# Reading the interface of a minibinder against an anti-anti-sigma factor

Our starting design is an 86-residue minibinder that lays its third and fourth helices against an anti-anti-sigma factor from Catenuloplanes atrovinosus.

Target sequence: MTMSFTGDLDTDTAQEFSAAVLRTVDAHREPSVRIDLADVDFLAAAGVRALRHCQQYATGQGRRLVVCNPQPSVRHVLEIAAALDLLETAG

Starting binder: SASEEYKKLSKKEKRKLIEEMMKKAAEYIEEFKKKGLPSEILERYLKEAKKSFKKAKKADDEEGLNALLEDLDHFLSYMRATLAAN

Structure prediction before any mutation:
């Protein structure tokens, strides 16, 4: 299952983003969830924390959550935040 | 770990440490600029961290302070390592 997001993942949007992901995880039974960041233009530290929260929630439910398709700037933030481990191996 | 040590601090001590870490981050960003290294993303990252700090203080959100301390620890470590390599 793949979820897509557009715009910025920052202090103002992180909570709504997290809530939407958790509702989707709860509504589906697939063992894997992929968060497609292709249309995300900026990722703040708050957004990284939201992604980790979603991943931890999915793991607690026996599911795997990974991130894919980060634009170069977003990938750079994942490096800054020591969060490259969130990426799908091929991605 | 460093994040466990931060949790032992009082809220007042956490706020003071966050302010000091943000000041240090600004100093490292100036070093990036002096070396001609990309710095615009770092400035935007710091600006967002300052916004998160303001929200955490207003809400008296100690868990938010803990998260910021961890974020800033990673940020400072990244900048230190990058400056040392360049």
């Amino acid at each position: 299952m793949t979820m897509s997001f557009t715009g910025d993942l920052d202090t103002d949007t992180a909570q709504e983003f997290s809530a939407a992901v958790l509702r989707t995880v709860d509504a589906h039974r697939e063992p894997s969830v992929r968060i497609d960041l292709a249309d995300v233009d900026f990722l703040a530290a708050a957004g990284v924390r939201a992604l980790r929260h979603c991943q931890q929630y999915a793991t607690g439910q026996g599911r795997r959550l990974v991130v894919c398709n980060p634009q170069p700037s977003v990938r750079h933030v994942l490096e800054i935040a020591a969060a490259l481990d969130l990426l799908e191996t091929a991605g | 770990s460093a994040s466990e040590e931060y949790k032992k601090l009082s809220k007042k001590e956490k706020r003071k440490l966050i302010e000091e870490m943000m000041k240090k981050a600004a100093e490292y960003i100036e070093e990036f600029k002096k070396k001609g290294l990309p710095s615009e993303i770092l400035e935007r990252y710091l600006k967002e961290a300052k916004k998160s700090f303001k929200k955490a203080k207003k809400a008296d959100d100690e868990e938010g302070l803990n998260a910021l301390l961890e974020d800033l620890d990673h940020f400072l470590s990244y900048m230190r390592a990058t400056l040392a390599a360049n």

Every structure and outcome here is a model's prediction of the interface, and none comes from the bench.

On binder helix 3, I41, L42 and Y45 meet a nonpolar patch that includes the target's F42, A45, V77 and I80. The binder's R44, E48, K51, S52 and K55 face a polar target loop carrying D8, D10, T11 and D12. On helix 4, the binder's A67 and D71 meet target R49, while its H74, F75 and Y78 lie along the target stretch from H76 to A82.

Mutations always refer to the binder. Each trial is built on, and compared with, the best design so far.

## Y45F and E48L

What happens when helix 3 gives up a hydroxyl and a carboxylate? The variant is far inferior by the score. Binder F45 still touches target A45 and I80 but loses V77. Leucine cannot make the hydrogen bonds that binder E48 made to target T11, and the salt bridge from binder R44 to target D8 also disappears.

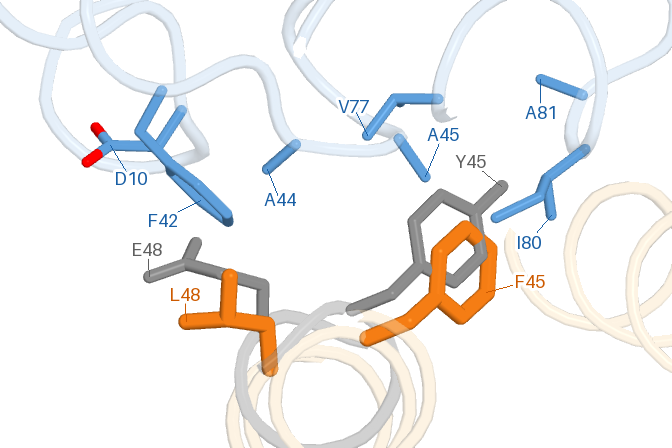
E48L and Y45F near target D10, F42, V77 and I80, with old side chains gray, new ones orange and target residues blue. Only one of the repeated predictions is pictured each time, with dashes for its possible hydrogen bonds; the text goes by what most predictions agree on, which may be fewer bonds.

## E48W, S52Q and K55Q

How do a tryptophan and two glutamines fare opposite the polar loop? By the score, this design is greatly inferior. Binder W48 and Q52 both hydrogen-bond to target T11, but the bonds from positions 48 and 55 to its backbone vanish, as does the bridge to target D8. Reaching the threonine's side chain may not be enough.

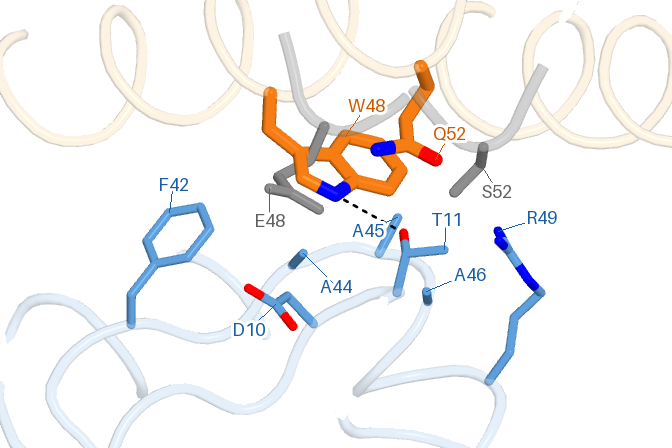
E48W and S52Q beside target T11, F42, A44 and A45.

## A67G and Y78M

Suppose helix 4 trades a methyl group for hydrogen and a ring for a flexible chain? The score rates the result much inferior. Binder G67 only grazes target R49. Tyrosine 78 hydrogen-bonded to target H76 and lay against E79 and I80, whereas methionine keeps only I80. Either mutation could be responsible.

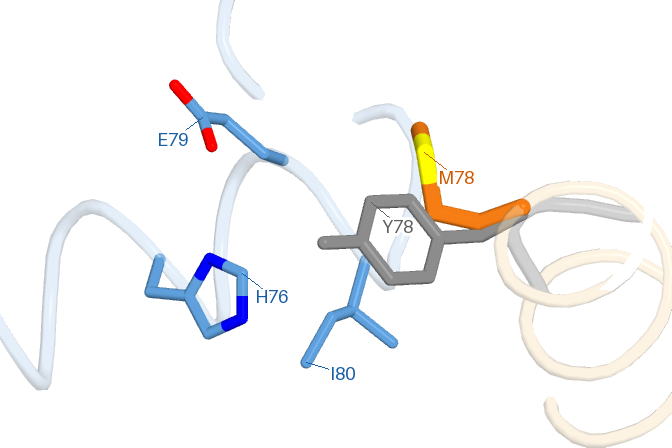
Y78M with target H76, E79 and I80.

## R44Y and E48A

What if two charges on helix 3 become neutral? The design comes out inferior by the score. Both new side chains touch target F42, but tyrosine forms no salt bridge with target D8, and neither binder A48 nor S52 bonds to target T11. Nonpolar contact appears not to repay those losses.

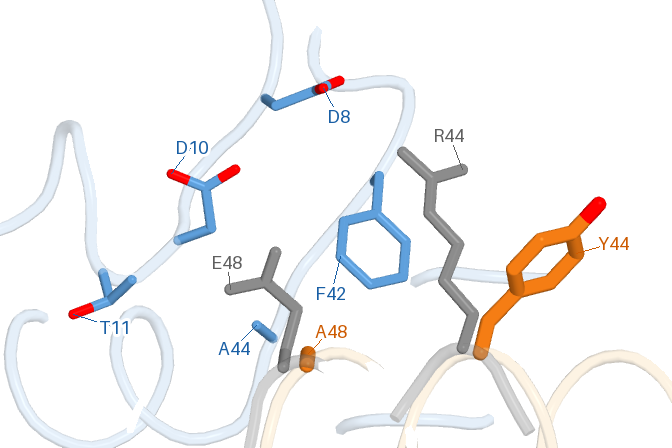
E48A and R44Y near target D8, T11 and F42.

## Y45V and E48V

How does valine serve at these two positions? It leaves the design far inferior by the score. Binder V45 scarcely reaches target V77 and I80, which the tyrosine covered, and V48 retains only target F42. Valine's branched side chain also tends to disfavor helices, a possible further cost.

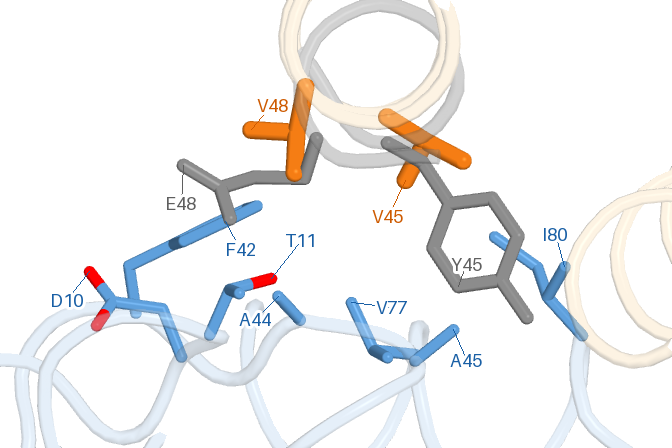
E48V and Y45V with target T11, F42, V77 and I80.

## R44E and E48K

What comes of reversing both charges? The variant is inferior by a wide margin, and the model cannot place it reliably. Lysine might seem suited to target D10, but the other mutation puts an acid where arginine paired with target D8. Repulsion there is plausible, though we have no trustworthy contacts to check.

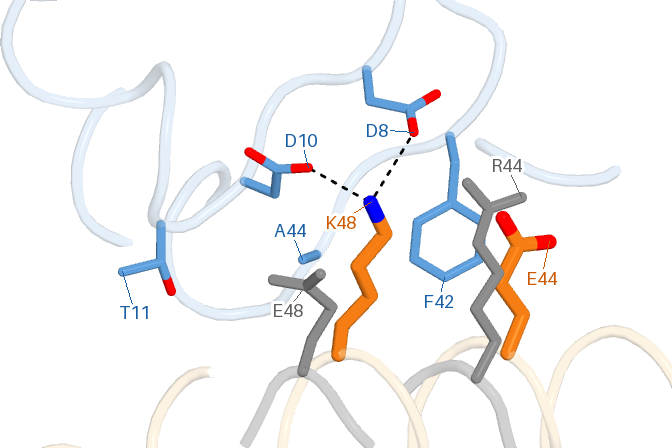
E48K and R44E near target D8, D10 and T11.

## I41V, R44D and E48L

What about a shorter hydrophobe, an acid and a leucine along helix 3? The score finds them greatly inferior, and the binding arrangement is uncertain. The original residues touched target F42 and V77, paired with D8 and bonded to T11, so several supports are disturbed at once.

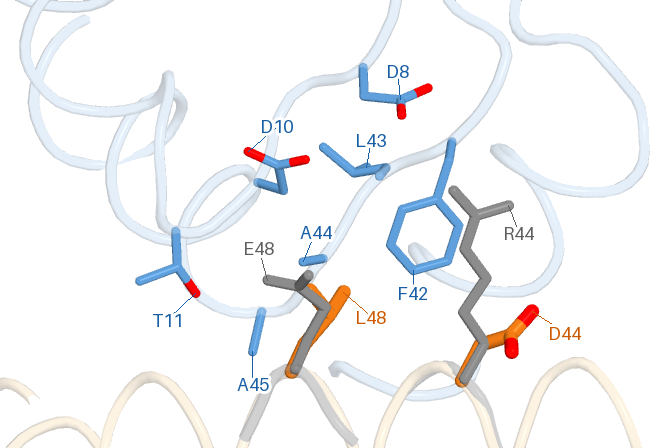
E48L and R44D laid onto the earlier design's pose, near target D8, T11 and F42.

## E48I and K51S

Where do isoleucine and serine leave the design? They leave it much inferior by the score. Binder I48 touches only target F42, and serine loses the lysine's salt bridge to target D12. The binder's R44 and S52 also give up their polar links, suggesting that contacts along this loop depend on one another.

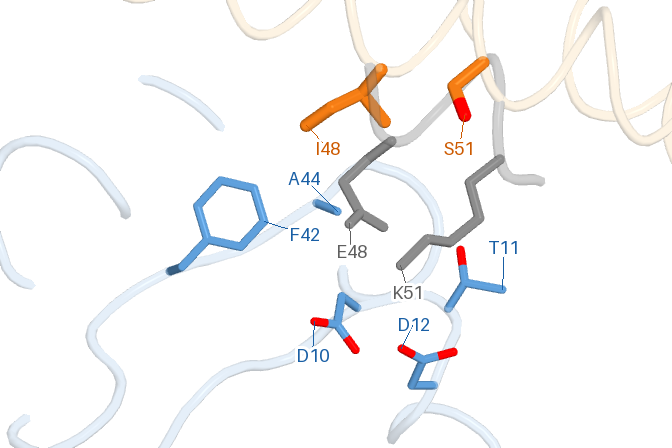
E48I and K51S beside target T11, D12 and F42.

## R44V and Y78G

What follows when each helix exchanges a long side chain for a small one? The outcome is far inferior by the score, with no dependable placement of the binder. Valine cannot pair with target D8, and glycine has no side chain to offer target H76, E79 or I80, which may explain it.

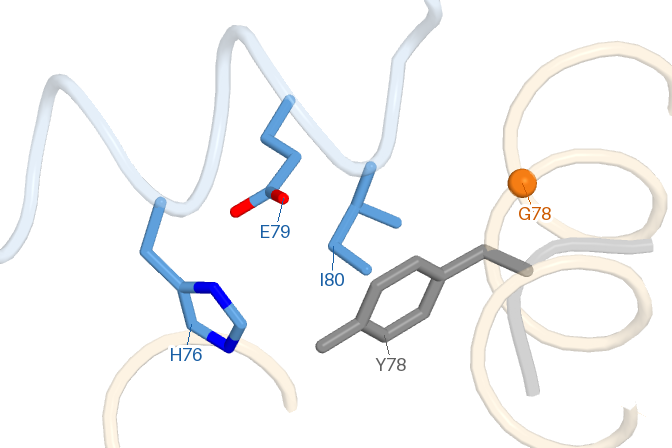
Y78G with target H76, E79 and I80.

## Y45I and Y78L

How do aliphatic side chains compare with these tyrosines? By the score they are greatly inferior, and the model settles on no convincing complex. Both rings lay against target I80. Hydrophobicity alone seems insufficient, perhaps because ring shape or the hydrogen bond to target H76 matters.

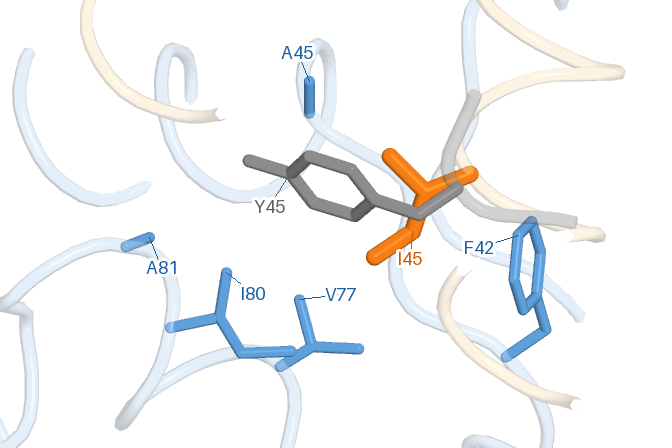
Y45I near target F42, A45, V77 and I80.

## E48I, K55N and F75I

What do we get from two isoleucines and an asparagine? We get a design far inferior by the score. Binder I75 preserves the contact with target I80, but I48 and N55 both lose their hydrogen bonds to target T11. The bridge to target D8 goes too, as do contacts with target V77.

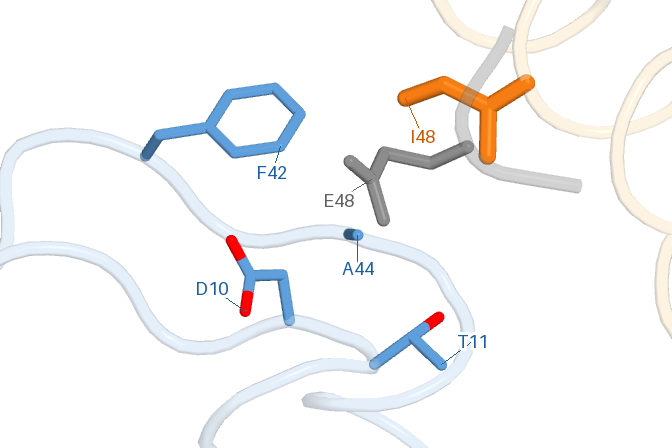
E48I beside target D10, T11, F42 and A44.

## L42F, R44G and E48D

How does a shorter acid fare alongside a new ring and a glycine? The combination is much inferior by the score. The binder's new phenylalanine still meets target I80, and aspartate keeps both hydrogen bonds to target T11. Glycine, however, loses the bridge to target D8, and binder H74 loses its packing against target A81 and A82. Preserving the bonds at position 48 does not suffice here.

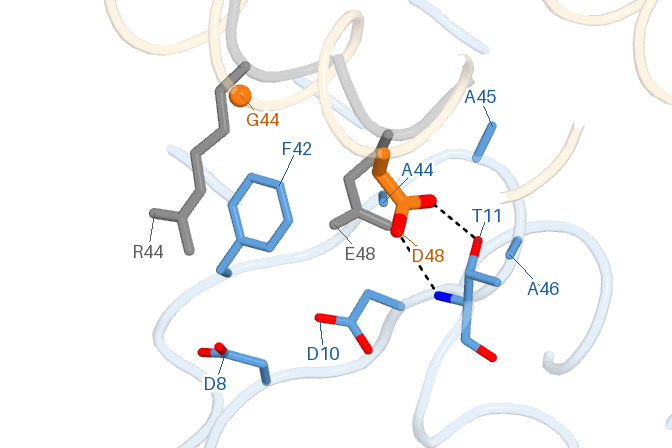
E48D and R44G near target D8, T11, F42 and A44.

## D71E and Y78V

What does helix 4 make of a longer acid and a valine? The score judges the pair far inferior. Binder E71 keeps the aspartate's contacts, including its salt bridge to target R49. Binder V78 loses the bond to target H76 and only brushes E79 and I80, making it the likelier cause.

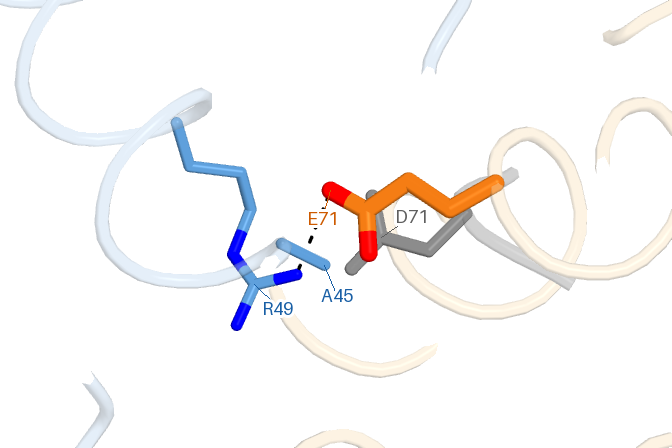
D71E with target A45 and R49.

## S52E and H74P

What happens with an acid on helix 3 and a proline in helix 4? This design is superior by the score and becomes the best design so far. Binder S52 hydrogen-bonded to target T11, whereas glutamate rests against it and reaches target R49 for a salt bridge. Proline touches target A81 but gives up the histidine's backbone bond there and its contact with A82. The new charge pair is a plausible benefit, though the mutations are not tested separately. Both carry forward.

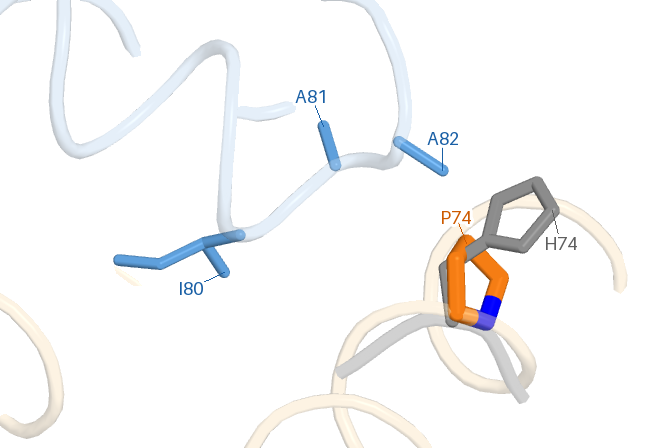
H74P near target I80, A81 and A82.

## K55R, E70S and F75M

How do arginine, serine and methionine change things? The score rates the variant superior, so all three join the best design so far. Binder R55 stays against target T11 and adds a salt bridge to D12, perhaps through its longer reach. Binder M75 keeps target I80, and position 70 has no steady target contact before or after. Elsewhere, binder Y45 gains target A44, while I41 leaves target F42 and V77. No single mutation can be credited.

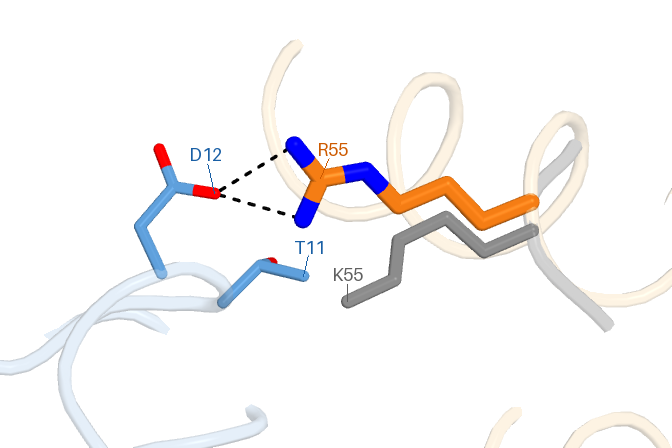
K55R beside target T11 and D12.

## E62D and A67G

What if two side chains on helix 4 each lose a carbon? The result is greatly inferior by the score. Position 62 makes no lasting target contact either way, while glycine hardly touches target R49, where alanine rested. Binder E48 also loses a hydrogen bond to target T11, and R55 slips off that residue.

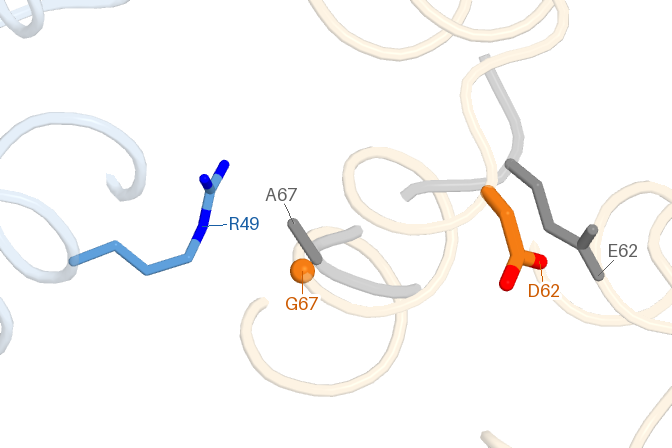
A67G and E62D, with target R49.

## S39T and A67G

How does that glycine fare with a threonine in a binder loop? The design is far inferior by the score. Position 39 holds no steady target contact before or after. Binder G67 makes a backbone hydrogen bond to target R49, but binder E52 loses its bridge to that arginine. Every variant with this glycine fares poorly, suggesting that alanine helps through packing or helix stability.

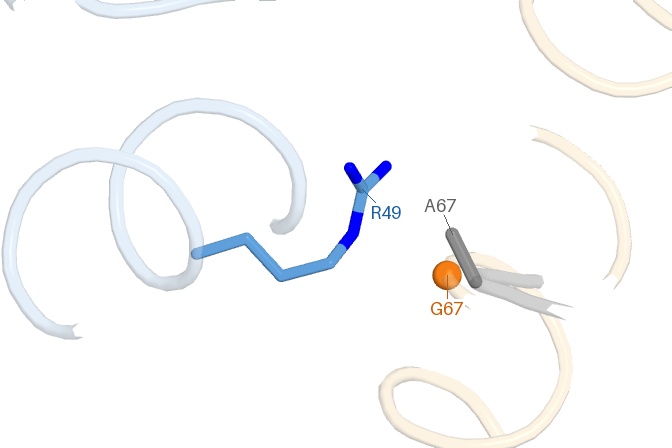
A67G next to target R49.

## D73N and T82V

What is the effect of making two helix 4 residues less polar? The score is about level, and the best design so far stays as it is. Neither position steadily touches the target before or after, which fits the lack of change.

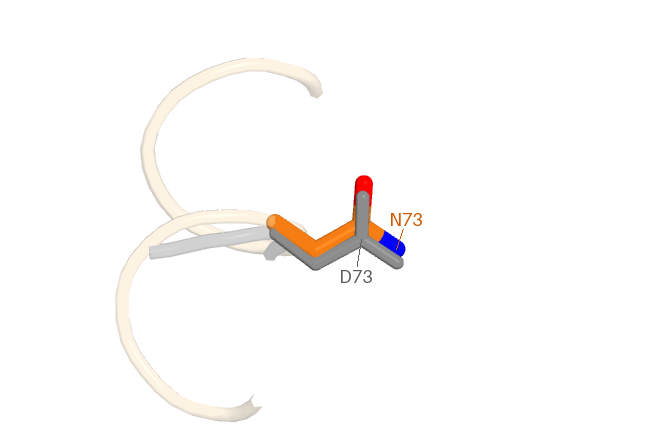
D73N, with no target residue close enough to be drawn.

## I41F and Y78I

What if helix 3 gains a ring while helix 4 gives one up? By the score, the exchange is much inferior. Binder I41 touched target S73 and H76, and phenylalanine meets H76, V77 and I80. Binder I78 touches target I80 and A82 but loses E79 and the bond to H76, while P74 leaves target A81. As with the other replacements of this tyrosine, its lost hydrogen bond may matter.

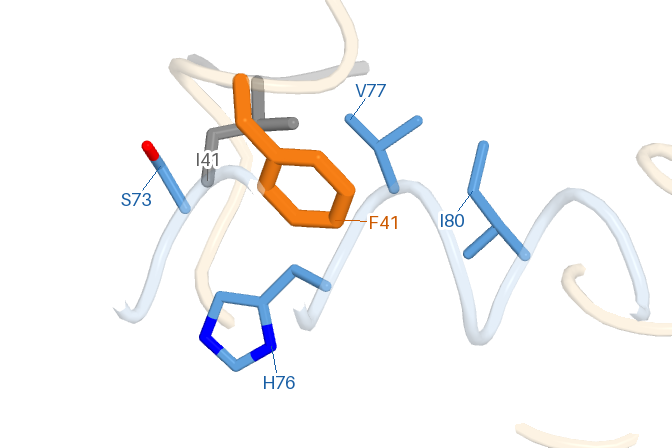
I41F near target S73, H76, V77 and I80.

## The resulting design

The overall best carries S52E, K55R, E70S, H74P and F75M. It is superior to the start by the score, and its interface is predicted with confidence.

Final binder: SASEEYKKLSKKEKRKLIEEMMKKAAEYIEEFKKKGLPSEILERYLKEAKKEFKRAKKADDEEGLNALLSDLDPMLSYMRATLAAN

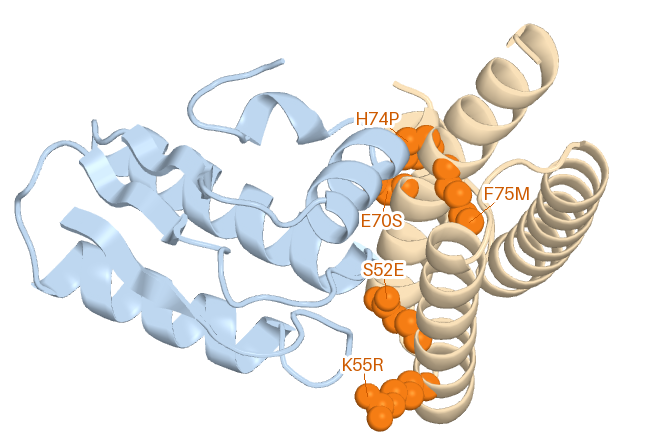
The whole final complex, with the target pale blue, the binder pale orange and side chains that differ from the start as orange spheres.

## What this target wants

Because mutations came in groups, these preferences are inferences. Opposite the target's acidic loop, the predictions favor long, positive binder side chains: R44 for target D8, and K51 and R55 for target D12. They also favor keeping binder E48, which bonds to target T11 and its backbone despite the like charge of nearby D10. Target R49 is best met by the binder acids E52 and D71, with A67 beside it.

Around target I80, the favored binder has nonpolar L42 and M75 and two tyrosines, Y45 spanning the nonpolar patch and Y78 bonding to target H76. The binder's I41 and P74 complete the edges.

The predictions argue against hydrophobic replacements at binder position 48, acids or other substitutes for arginine at 44, glycine at 67, and giving up either interface tyrosine.